Interviewer: The target is archaeal/vacuolar-type H+-ATPase subunit F: MQFYVISDNIDTRMGMRLAGIDGVVVHEEEEVRNALRNALANRSIGVILMTEKLVRLCDSFVYDIKLNRKTPLIVEIPDRHGTSQITQTISRYVSDAIGVTI

The starting nanobody, numbered sequentially along its chain, is: QVQLQESGGGLVQAGGSLRLSCAASGRILSNYMIGWFRQAPGKEREFVAAVRWSGDKTYNADSVKGRFTISRDNAKNTVSLQMNSLKPEDTAVYYCAAYDSYATNIRELAYWGQGTQVTVSS

Modelled complex:
């Protein structure tokens, strides 16, 4: 099982990369939809981390997934710009996501 | 442990307005979302709007943007959905739901209300 990040900003993407989490930086609705479709097609991805701005941009599509599917989990993460503490922030989001699956 | 009660549904003419209310009680965590979902006859339940229990960001389905406004009154532990410019295709049972903002599988894991019928006549 892998994590994948779909981010509207480079700081979040780079912070996730340092933690070994692959992802993309996208800005437009069609780019977000395509990133989601690609991630959904990859059976190795069990958790998608999305910045809240991108969730709002594609909220109908995201909520259809969240309402009807058991996998992947989609964890909405804050849009806060990156800090030197990104690794600790990622650990919190992962722990929260694991707790949700129980 | 979370209890939700919807109110405000009814029959309204196309172009009219209704205001739905969701009273929440029990232990509601700050990371929870409160949302509105709807289900028309013969269709799957679909997302309408949501707001985080703690915070200001709202989420809206494309089909209702500009017409529906979700708002929260934490003093009264309520979340309201103002529905303007109603169309016959808005006819559905509207459900309030409470769920962890990090969760998927909302259909099975959320706390759901009983639902309130909204009927929009042409």
């Amino acid at each position: 099982m892998q994590f994948y990040v779909i981010s509207d900003n480079i700081d979040t993407r780079m912070g996730m990369r340092l933690a070994g989490i692959d992802g993309v930086v996208v800005h437009e609705e069609e780019e977000v939809r395509n990133a989601l479709r690609n991630a959904l097609a990859n059976r190795s991805i069990g958790v998608i981390l999305m910045t809240e701005k991108l969730v709002r941009l594609c909220d109908s599509f995201v909520y259809d997934i969240k309402l009807n599917r058991k996998t992947p989990l989609i964890v909405e993460i804050p849009d806060r710009h990156g800090t030197s503490q990104i690794t600790q922030t990622i650990s919190r989001y992962v722990s929260d996501a694991i707790g949700v699956t129980i | 442990q979370v209890q939700l009660q919807e109110s405000g549904g009814g029959l309204v003419q196309a172009g009219g307005s209704l205001r739905l209310s969701c009273a929440a009680s029990g232990r509601i965590l700050s990371n929870y979302m409160i949302g509105w979902f709807r289900q028309a006859p013969g269709k799957e339940r679909e997302f309408v709007a949501a707001v985080r229990w703690s915070g200001d960001k709202t989420y809206n389905a494309d089909s209702v943007k500009g017409r529906f406004t979700i708002s929260r009154d934490n003093a009264k532990n309520t979340v309201s959905l103002q529905m303007n410019s109603l169309k016959p295709e808005d006819t559905a049972v509207y459900y309030c739901a409470a769920y962890d903002s990090y969760a998927t599988n909302i259909r099975e894991l959320a706390y759901w209300g009983q639902g309130t019928q909204v009927t929009v006549s042409s």

Designer: Every structure and binding outcome here is predicted, and none is measured.

Interviewer: What does Ser101His + Tyr102His + Ala103Gly + Thr104Ser do in the nanobody's CDR3?

Designer: It is predicted to improve binding and becomes the baseline. His101 gains a backbone hydrogen bond with target Lys66, and Gly103 keeps one. His102 stays against target Val75 but trades Asp96 for Ala97. Where Thr104 rests on target Lys66, Leu73 and Ile74, Ser104 meets Lys70 and bonds to the Pro72 backbone. Smaller side chains may let the loop settle closer, though no single replacement can be credited.

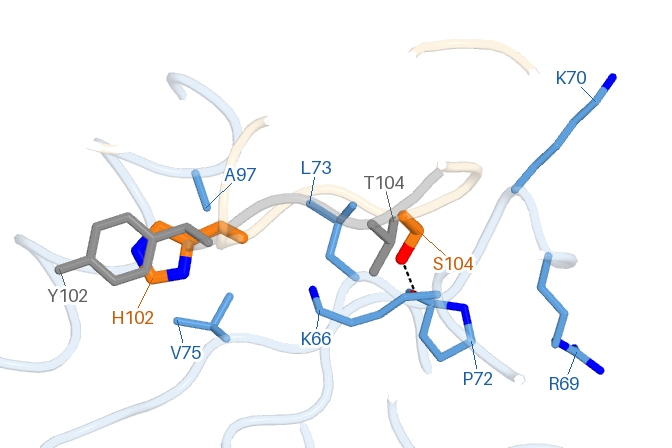
Tyr102His and Thr104Ser near target Lys70, Pro72, Val75 and Ala97, with old side chains gray, new ones orange and target residues blue. Dashes in these pictures mark polar contacts in a single prediction; the text follows the consensus of the predictions, so the two can differ.

Interviewer: And Gly103Phe + Ile106Val, in the same loop?

Designer: That is a large predicted loss. Phe103 lies against target Leu73 and Asp96 but gives up glycine's backbone bond to Lys66. The shorter Val106 no longer reaches target Tyr63, which also loses its hydrogen bond with the nanobody's Tyr99. Either replacement could be responsible.

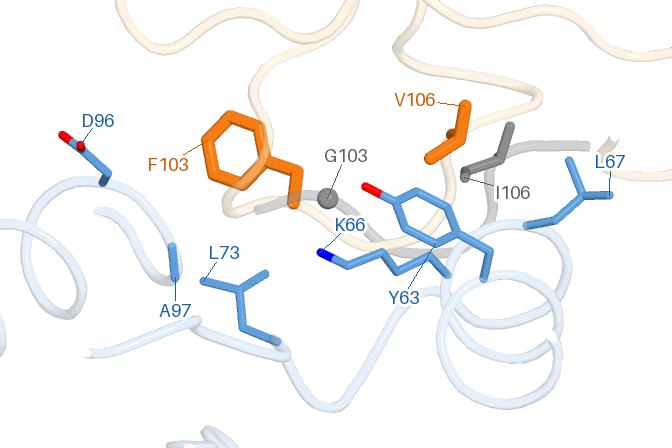
Ile106Val and Gly103Phe beside target Tyr63, Lys66, Leu67, Leu73 and Asp96.

Interviewer: What about Met33Ala in CDR1?

Designer: It ranks far worse, with no reliable bound arrangement. Met33 only grazes target Tyr63, so its contacts don't explain the drop.

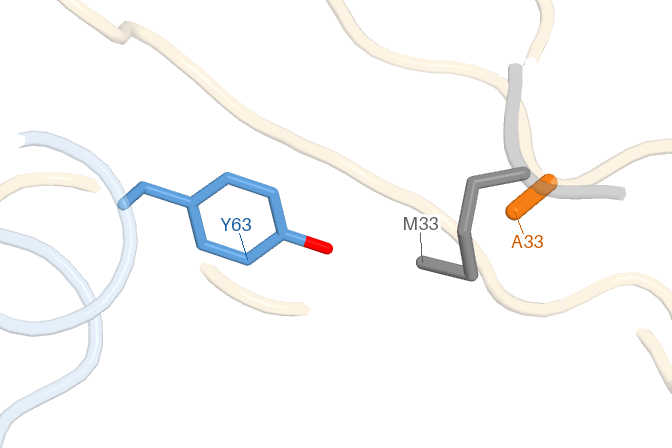
Met33Ala near target Tyr63, with the variant laid onto the earlier design's pose.

Interviewer: How does Gly55Asp in CDR2 fare?

Designer: It is predicted to weaken binding. Neither residue touches the target consistently. The nanobody's Arg52 gains a salt bridge with target Glu52, while His101 loses its bond to target Lys66, so any effect seems indirect.

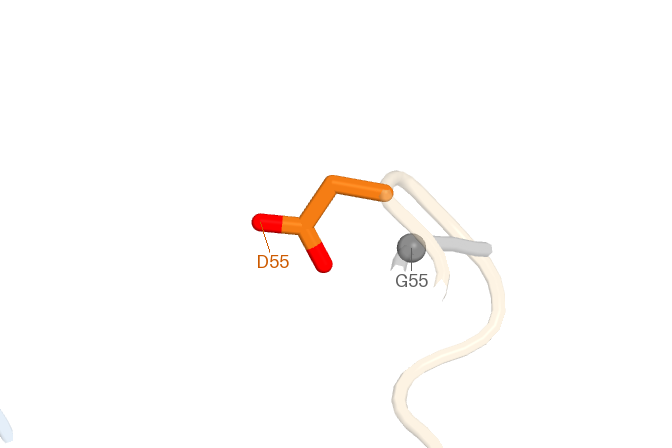
Gly55Asp, with no target residue close enough to be drawn.

Interviewer: Staying in CDR2, what about Ala50Tyr + Tyr59Lys?

Designer: The pair is predicted to be very harmful. Tyr50 leans on target Tyr63, which alanine hardly reaches. However, Tyr59 spreads across target Val55, Asp59, Tyr63 and Glu76, hydrogen bonding to the last, whereas Lys59 engages only Asp59, through a salt bridge. Framework Asn60 and Lys65 also lose their links to that aspartate. One new charge pair may be poor compensation for the ring's broad coverage.

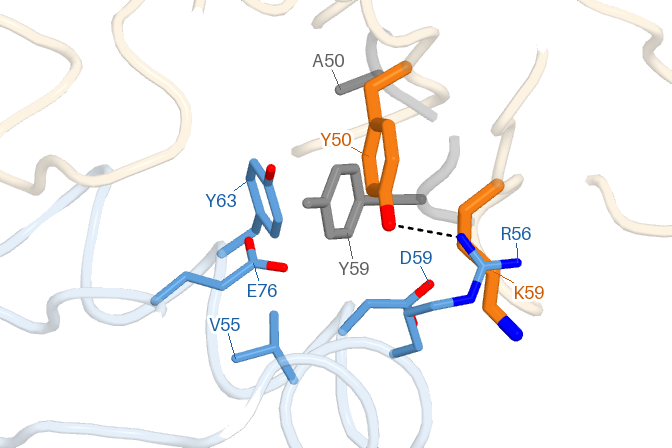
Tyr59Lys and Ala50Tyr beside target Val55, Arg56, Asp59, Tyr63 and Glu76.

Interviewer: What happens with Asp100Pro in CDR3?

Designer: It is a predicted gain and joins the baseline. Aspartate has no stable partner, while proline rests on target Val100. The neighboring His101 and His102 now both meet target Glu76, with His102 also bonding to its backbone. Proline offers a nonpolar surface and restricts the chain, which may hold those histidines in place.

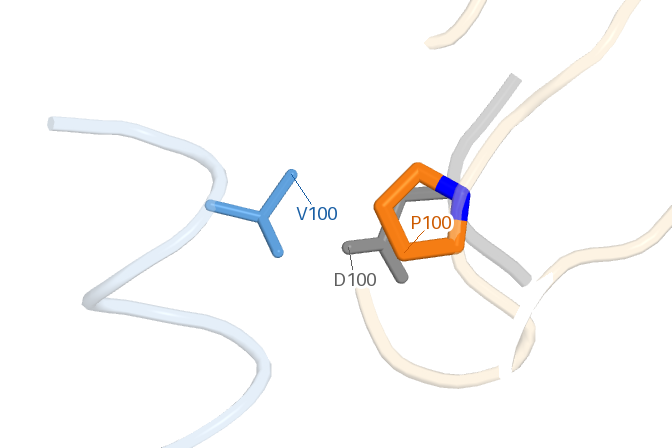
Asp100Pro beside target Val100.

Interviewer: And Ser104Leu + Arg107Asn, further along CDR3?

Designer: This variant ranks much worse. Asn107 preserves arginine's contacts with target Leu67 and Asn68. Leu104 touches target Lys66 and Leu73 but lacks the hydrogen bonds serine now makes to the Pro72 and Ile74 backbone. That points toward the missing hydroxyl, although the two replacements aren't separated.

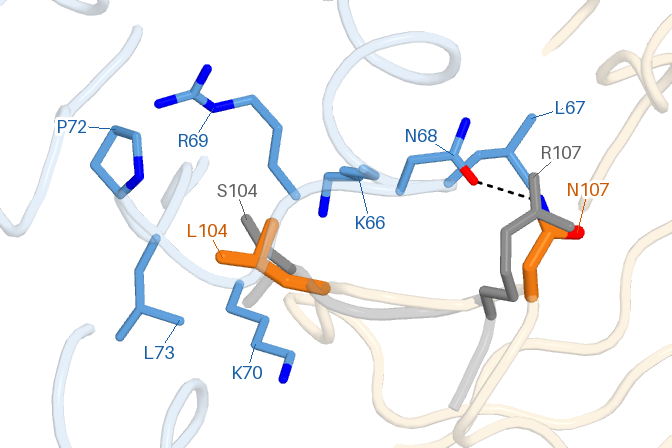
Ser104Leu and Arg107Asn near target Lys66, Leu67, Asn68, Pro72 and Leu73.

Interviewer: What about Thr58Asn in CDR2, combined with CDR3's Ser104Glu + Glu108Leu + Leu109Val?

Designer: Binding is predicted to be badly impaired, and no dependable complex emerges. In the baseline, Thr58 makes a backbone bond with target Arg56, Ser104 bonds to the target backbone, Glu108 pairs with target Lys70, and Leu109 touches target Thr101. Leucine cannot supply that salt bridge, but the blame can't be assigned.

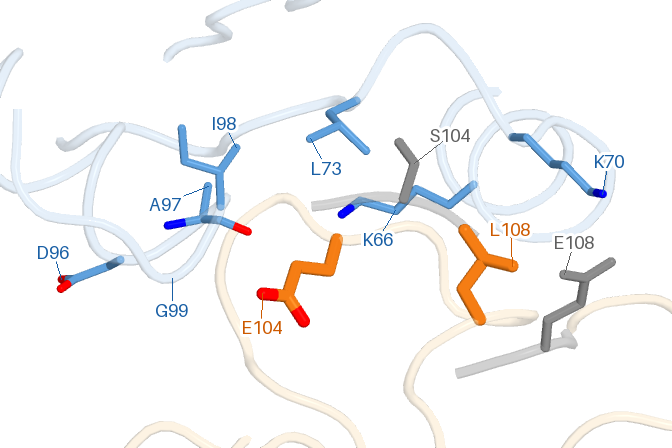
Ser104Glu and Glu108Leu near target Lys66, Lys70, Leu73 and Asp96.

Interviewer: How does CDR3 take Tyr99Trp + Pro100Tyr + Asn105Phe + Ile106Tyr?

Designer: The predicted loss is large, and the nanobody's placement becomes uncertain. In the baseline, Tyr99 and Ile106 both touch target Tyr63, Pro100 meets target Val100, and Asn105 and Ile106 bond backbone to backbone with target Lys66. Larger aromatic rings may crowd this close fit.

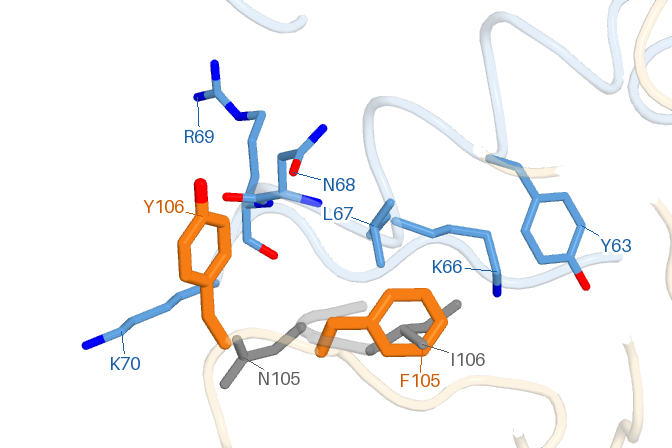
Ile106Tyr and Asn105Phe near target Tyr63, Lys66, Leu67 and Lys70, with the variant laid onto the earlier pose.

Interviewer: And Tyr59Arg + Asn105Ser?

Designer: It ranks far below the baseline, without a convincing docked structure. The variant gives up Tyr59's ring, which covers the target from Val55 to Tyr63 and bonds to Glu76. It also shortens Asn105, which lies against target Lys70. Losing either fit could matter.

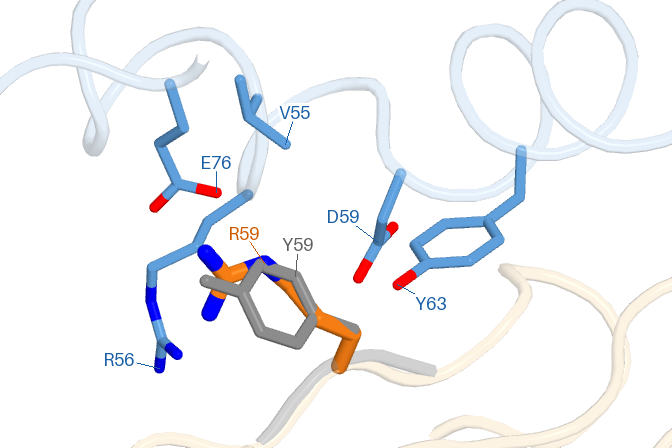
Tyr59Arg near target Val55, Arg56, Asp59, Tyr63 and Glu76, with the variant laid onto the earlier pose.

Interviewer: What does Gly55Asp do now that the baseline has Pro100?

Designer: It is again predicted to be harmful. Position 55 still has no lasting target contact, and the nanobody's Arg52 gains salt bridges with target Glu52 and Glu76. The contacts don't account for this result.

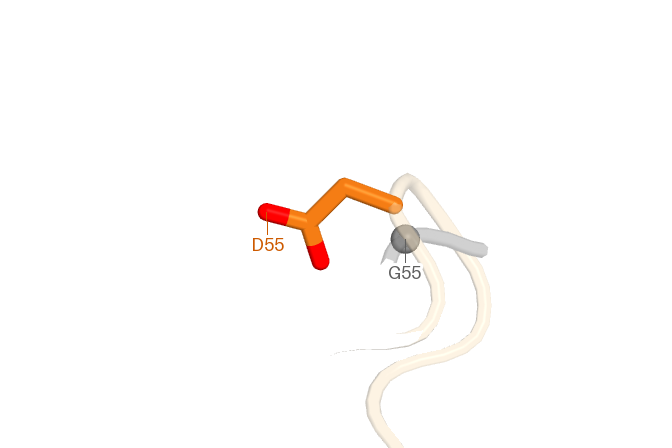
Gly55Asp, with no target residue near enough to show.

Interviewer: What about Pro100Leu + Ser104Asn + Asn105Pro + Arg107Leu?

Designer: It is predicted to weaken binding greatly. Asn104 finds backbone partners in target Arg69, Lys70 and Pro72, but Leu100 and Pro105 only brush the target. Proline has no amide hydrogen to donate, and position 105 loses its backbone bonds to target Lys66 and Arg69. Leu107 loses arginine's hold on target Leu67 and Asn68, and Gly103 its bond to target Ile74. Together, these suggest a loop pulled out of alignment.

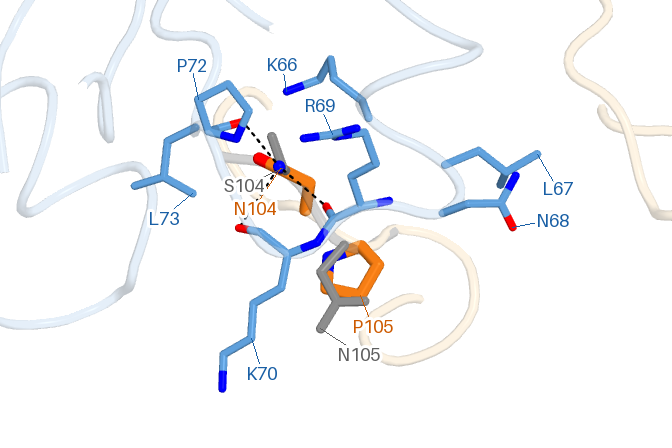
Ser104Asn and Asn105Pro beside target Lys66, Leu67, Arg69, Lys70 and Pro72.

Interviewer: And Tyr32Phe + Thr58Lys + Gly103Arg + Arg107Val, across all three CDRs?

Designer: That ranks much worse. Position 32 is marginal before and after, while Lys58 loses threonine's backbone bond with target Arg56. Arg103 reaches the backbone of target Val100 but forfeits glycine's bonds to Lys66 and Ile74. Val107 still touches target Leu67, without arginine's hydrogen bonds. The lost bonds plausibly outweigh the new one.

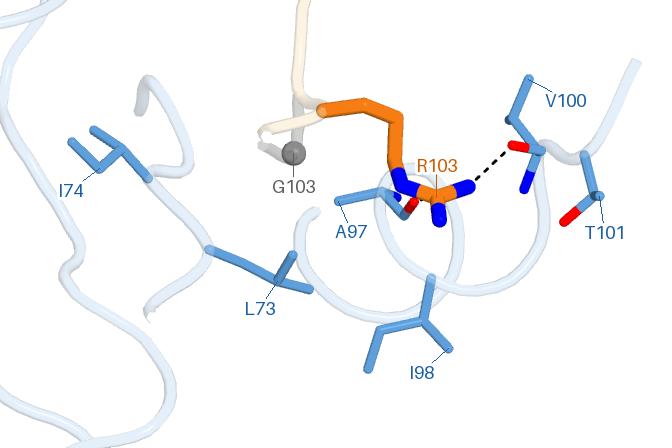
Gly103Arg near target Leu73, Ile74, Ala97 and Val100.

Interviewer: How about Tyr59Thr + Gly103Met + Ile106Asn + Leu109Arg?

Designer: It is a steep predicted loss, with no trustworthy binding position. It removes Tyr59's ring, adds bulk where Gly103 meets target Ile74, and makes the nonpolar contacts of Ile106 and Leu109 polar. Ile106 normally nestles against target Tyr63, Lys66 and Leu67, so several causes are possible.

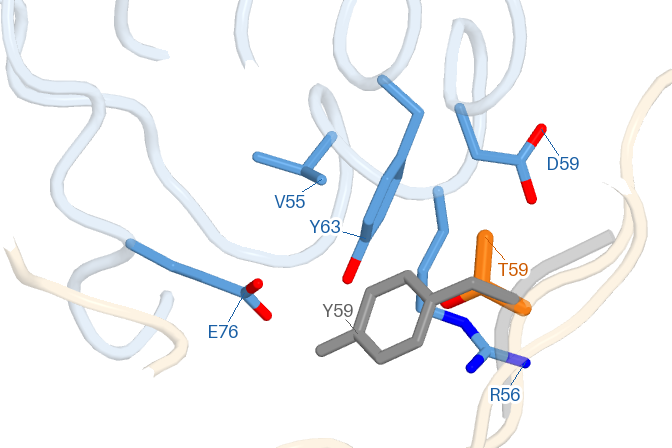
Tyr59Thr near target Val55, Asp59, Tyr63 and Glu76, with the variant laid onto the earlier pose.

Interviewer: What does Gly103Asp do alone?

Designer: It is predicted to impair binding severely. Glycine's backbone bonds to target Lys66 and Ile74 give way to glancing contact with Lys66 and Leu73. The nanobody's Pro100 also leaves target Val100, and His102 leaves target Glu76. Along with the phenylalanine, arginine and methionine variants, this suggests little room for anything beyond the starting alanine.

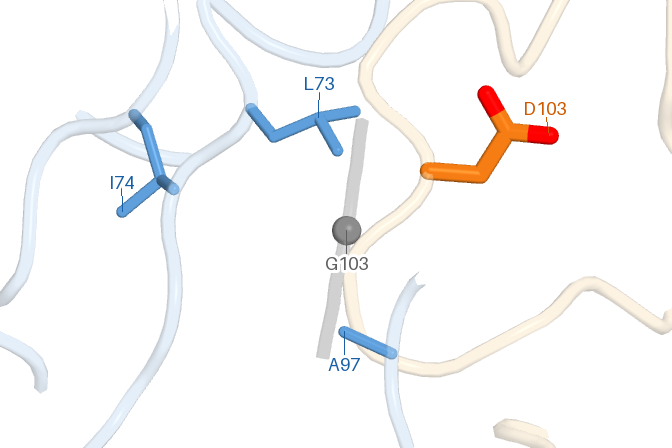
Gly103Asp beside target Leu73, Ile74 and Ala97.

Interviewer: And Tyr99Lys, also in CDR3?

Designer: It ranks far worse, leaving no credible model of the complex. Tyr99 both presses against target Tyr63 and hydrogen bonds to it. A flexible, charged lysine probably cannot reproduce that fit.

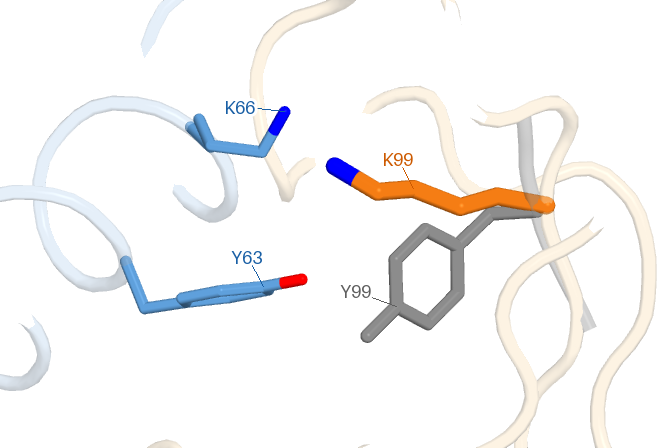
Tyr99Lys near target Tyr63 and Lys66, with the variant laid onto the earlier pose.

Interviewer: What happens with Met33Ala + Gly55Asp together?

Designer: The pair is predicted to strengthen binding and becomes the baseline, although each ranks worse alone, Met33Ala on an earlier baseline. Like methionine, Ala33 only skims target Tyr63, and Asp55 now sits near the like charge of target Glu52. Elsewhere, the nanobody's Asn31 meets target Asp96, Ala50 settles against target Tyr63, and Arg52 pairs with target Glu52, while Leu109 leaves target Thr101. A small repositioning may be involved, but the contacts don't explain the reversal.

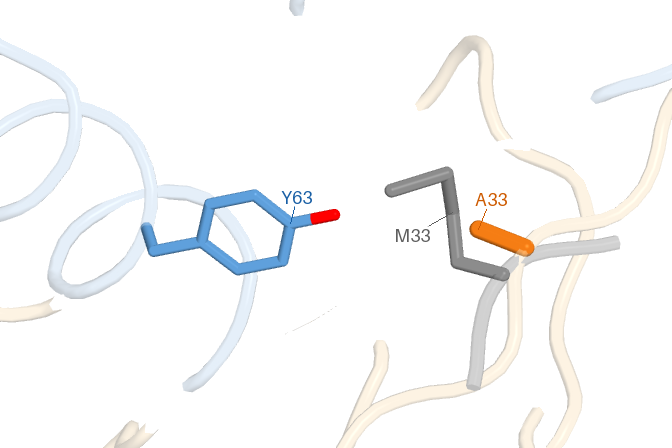
Met33Ala beside target Tyr63.

Interviewer: Which design ranks best overall?

Designer: This baseline, carrying Met33Ala + Gly55Asp + Asp100Pro + Ser101His + Tyr102His + Ala103Gly + Thr104Ser. It ranks far better than the start, and its predicted interface is confident. Its sequence is: QVQLQESGGGLVQAGGSLRLSCAASGRILSNYAIGWFRQAPGKEREFVAAVRWSDDKTYNADSVKGRFTISRDNAKNTVSLQMNSLKPEDTAVYYCAAYPHHGSNIRELAYWGQGTQVTVSS

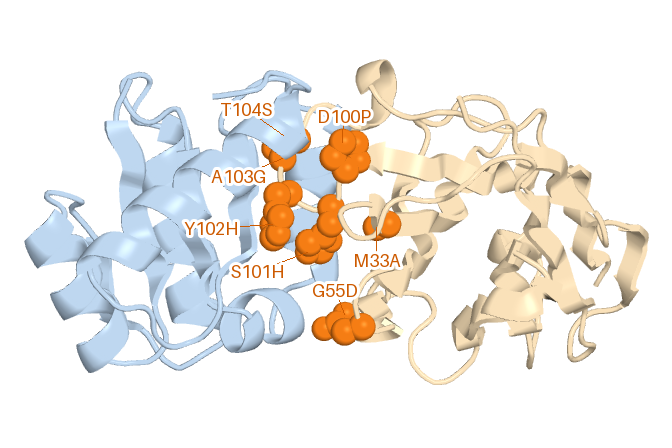
The final complex, with the target pale blue, the nanobody pale orange and side chains that differ from the start as orange spheres.

Interviewer: What does this target want from a binder?

Designer: The predictions favor aromatic and nonpolar side chains around target Tyr63 and Leu67, supplied by Tyr99, Ile106 and framework Phe37, Phe47 and Trp112. They also favor tyrosine at nanobody position 59, covering the helix and bonding to target Glu76.

In CDR3, they favor proline at 100, histidines at 101 and 102 toward target Glu76, glycine at 103 and a small hydroxyl side chain at 104. Nanobody residues 103 through 107 form backbone hydrogen bonds along the target from Lys66 to Ile74. Around this core, the nanobody's Arg52 and Lys57 pair with target Glu52, Lys65 with target Asp59, and Glu108 with target Lys70.

The predictions disfavor bulk or charge at nanobody position 103, lysine at 99, and combinations that remove Tyr59 or disturb CDR3's backbone bonds. Ala33 and Asp55 are favored only as a pair.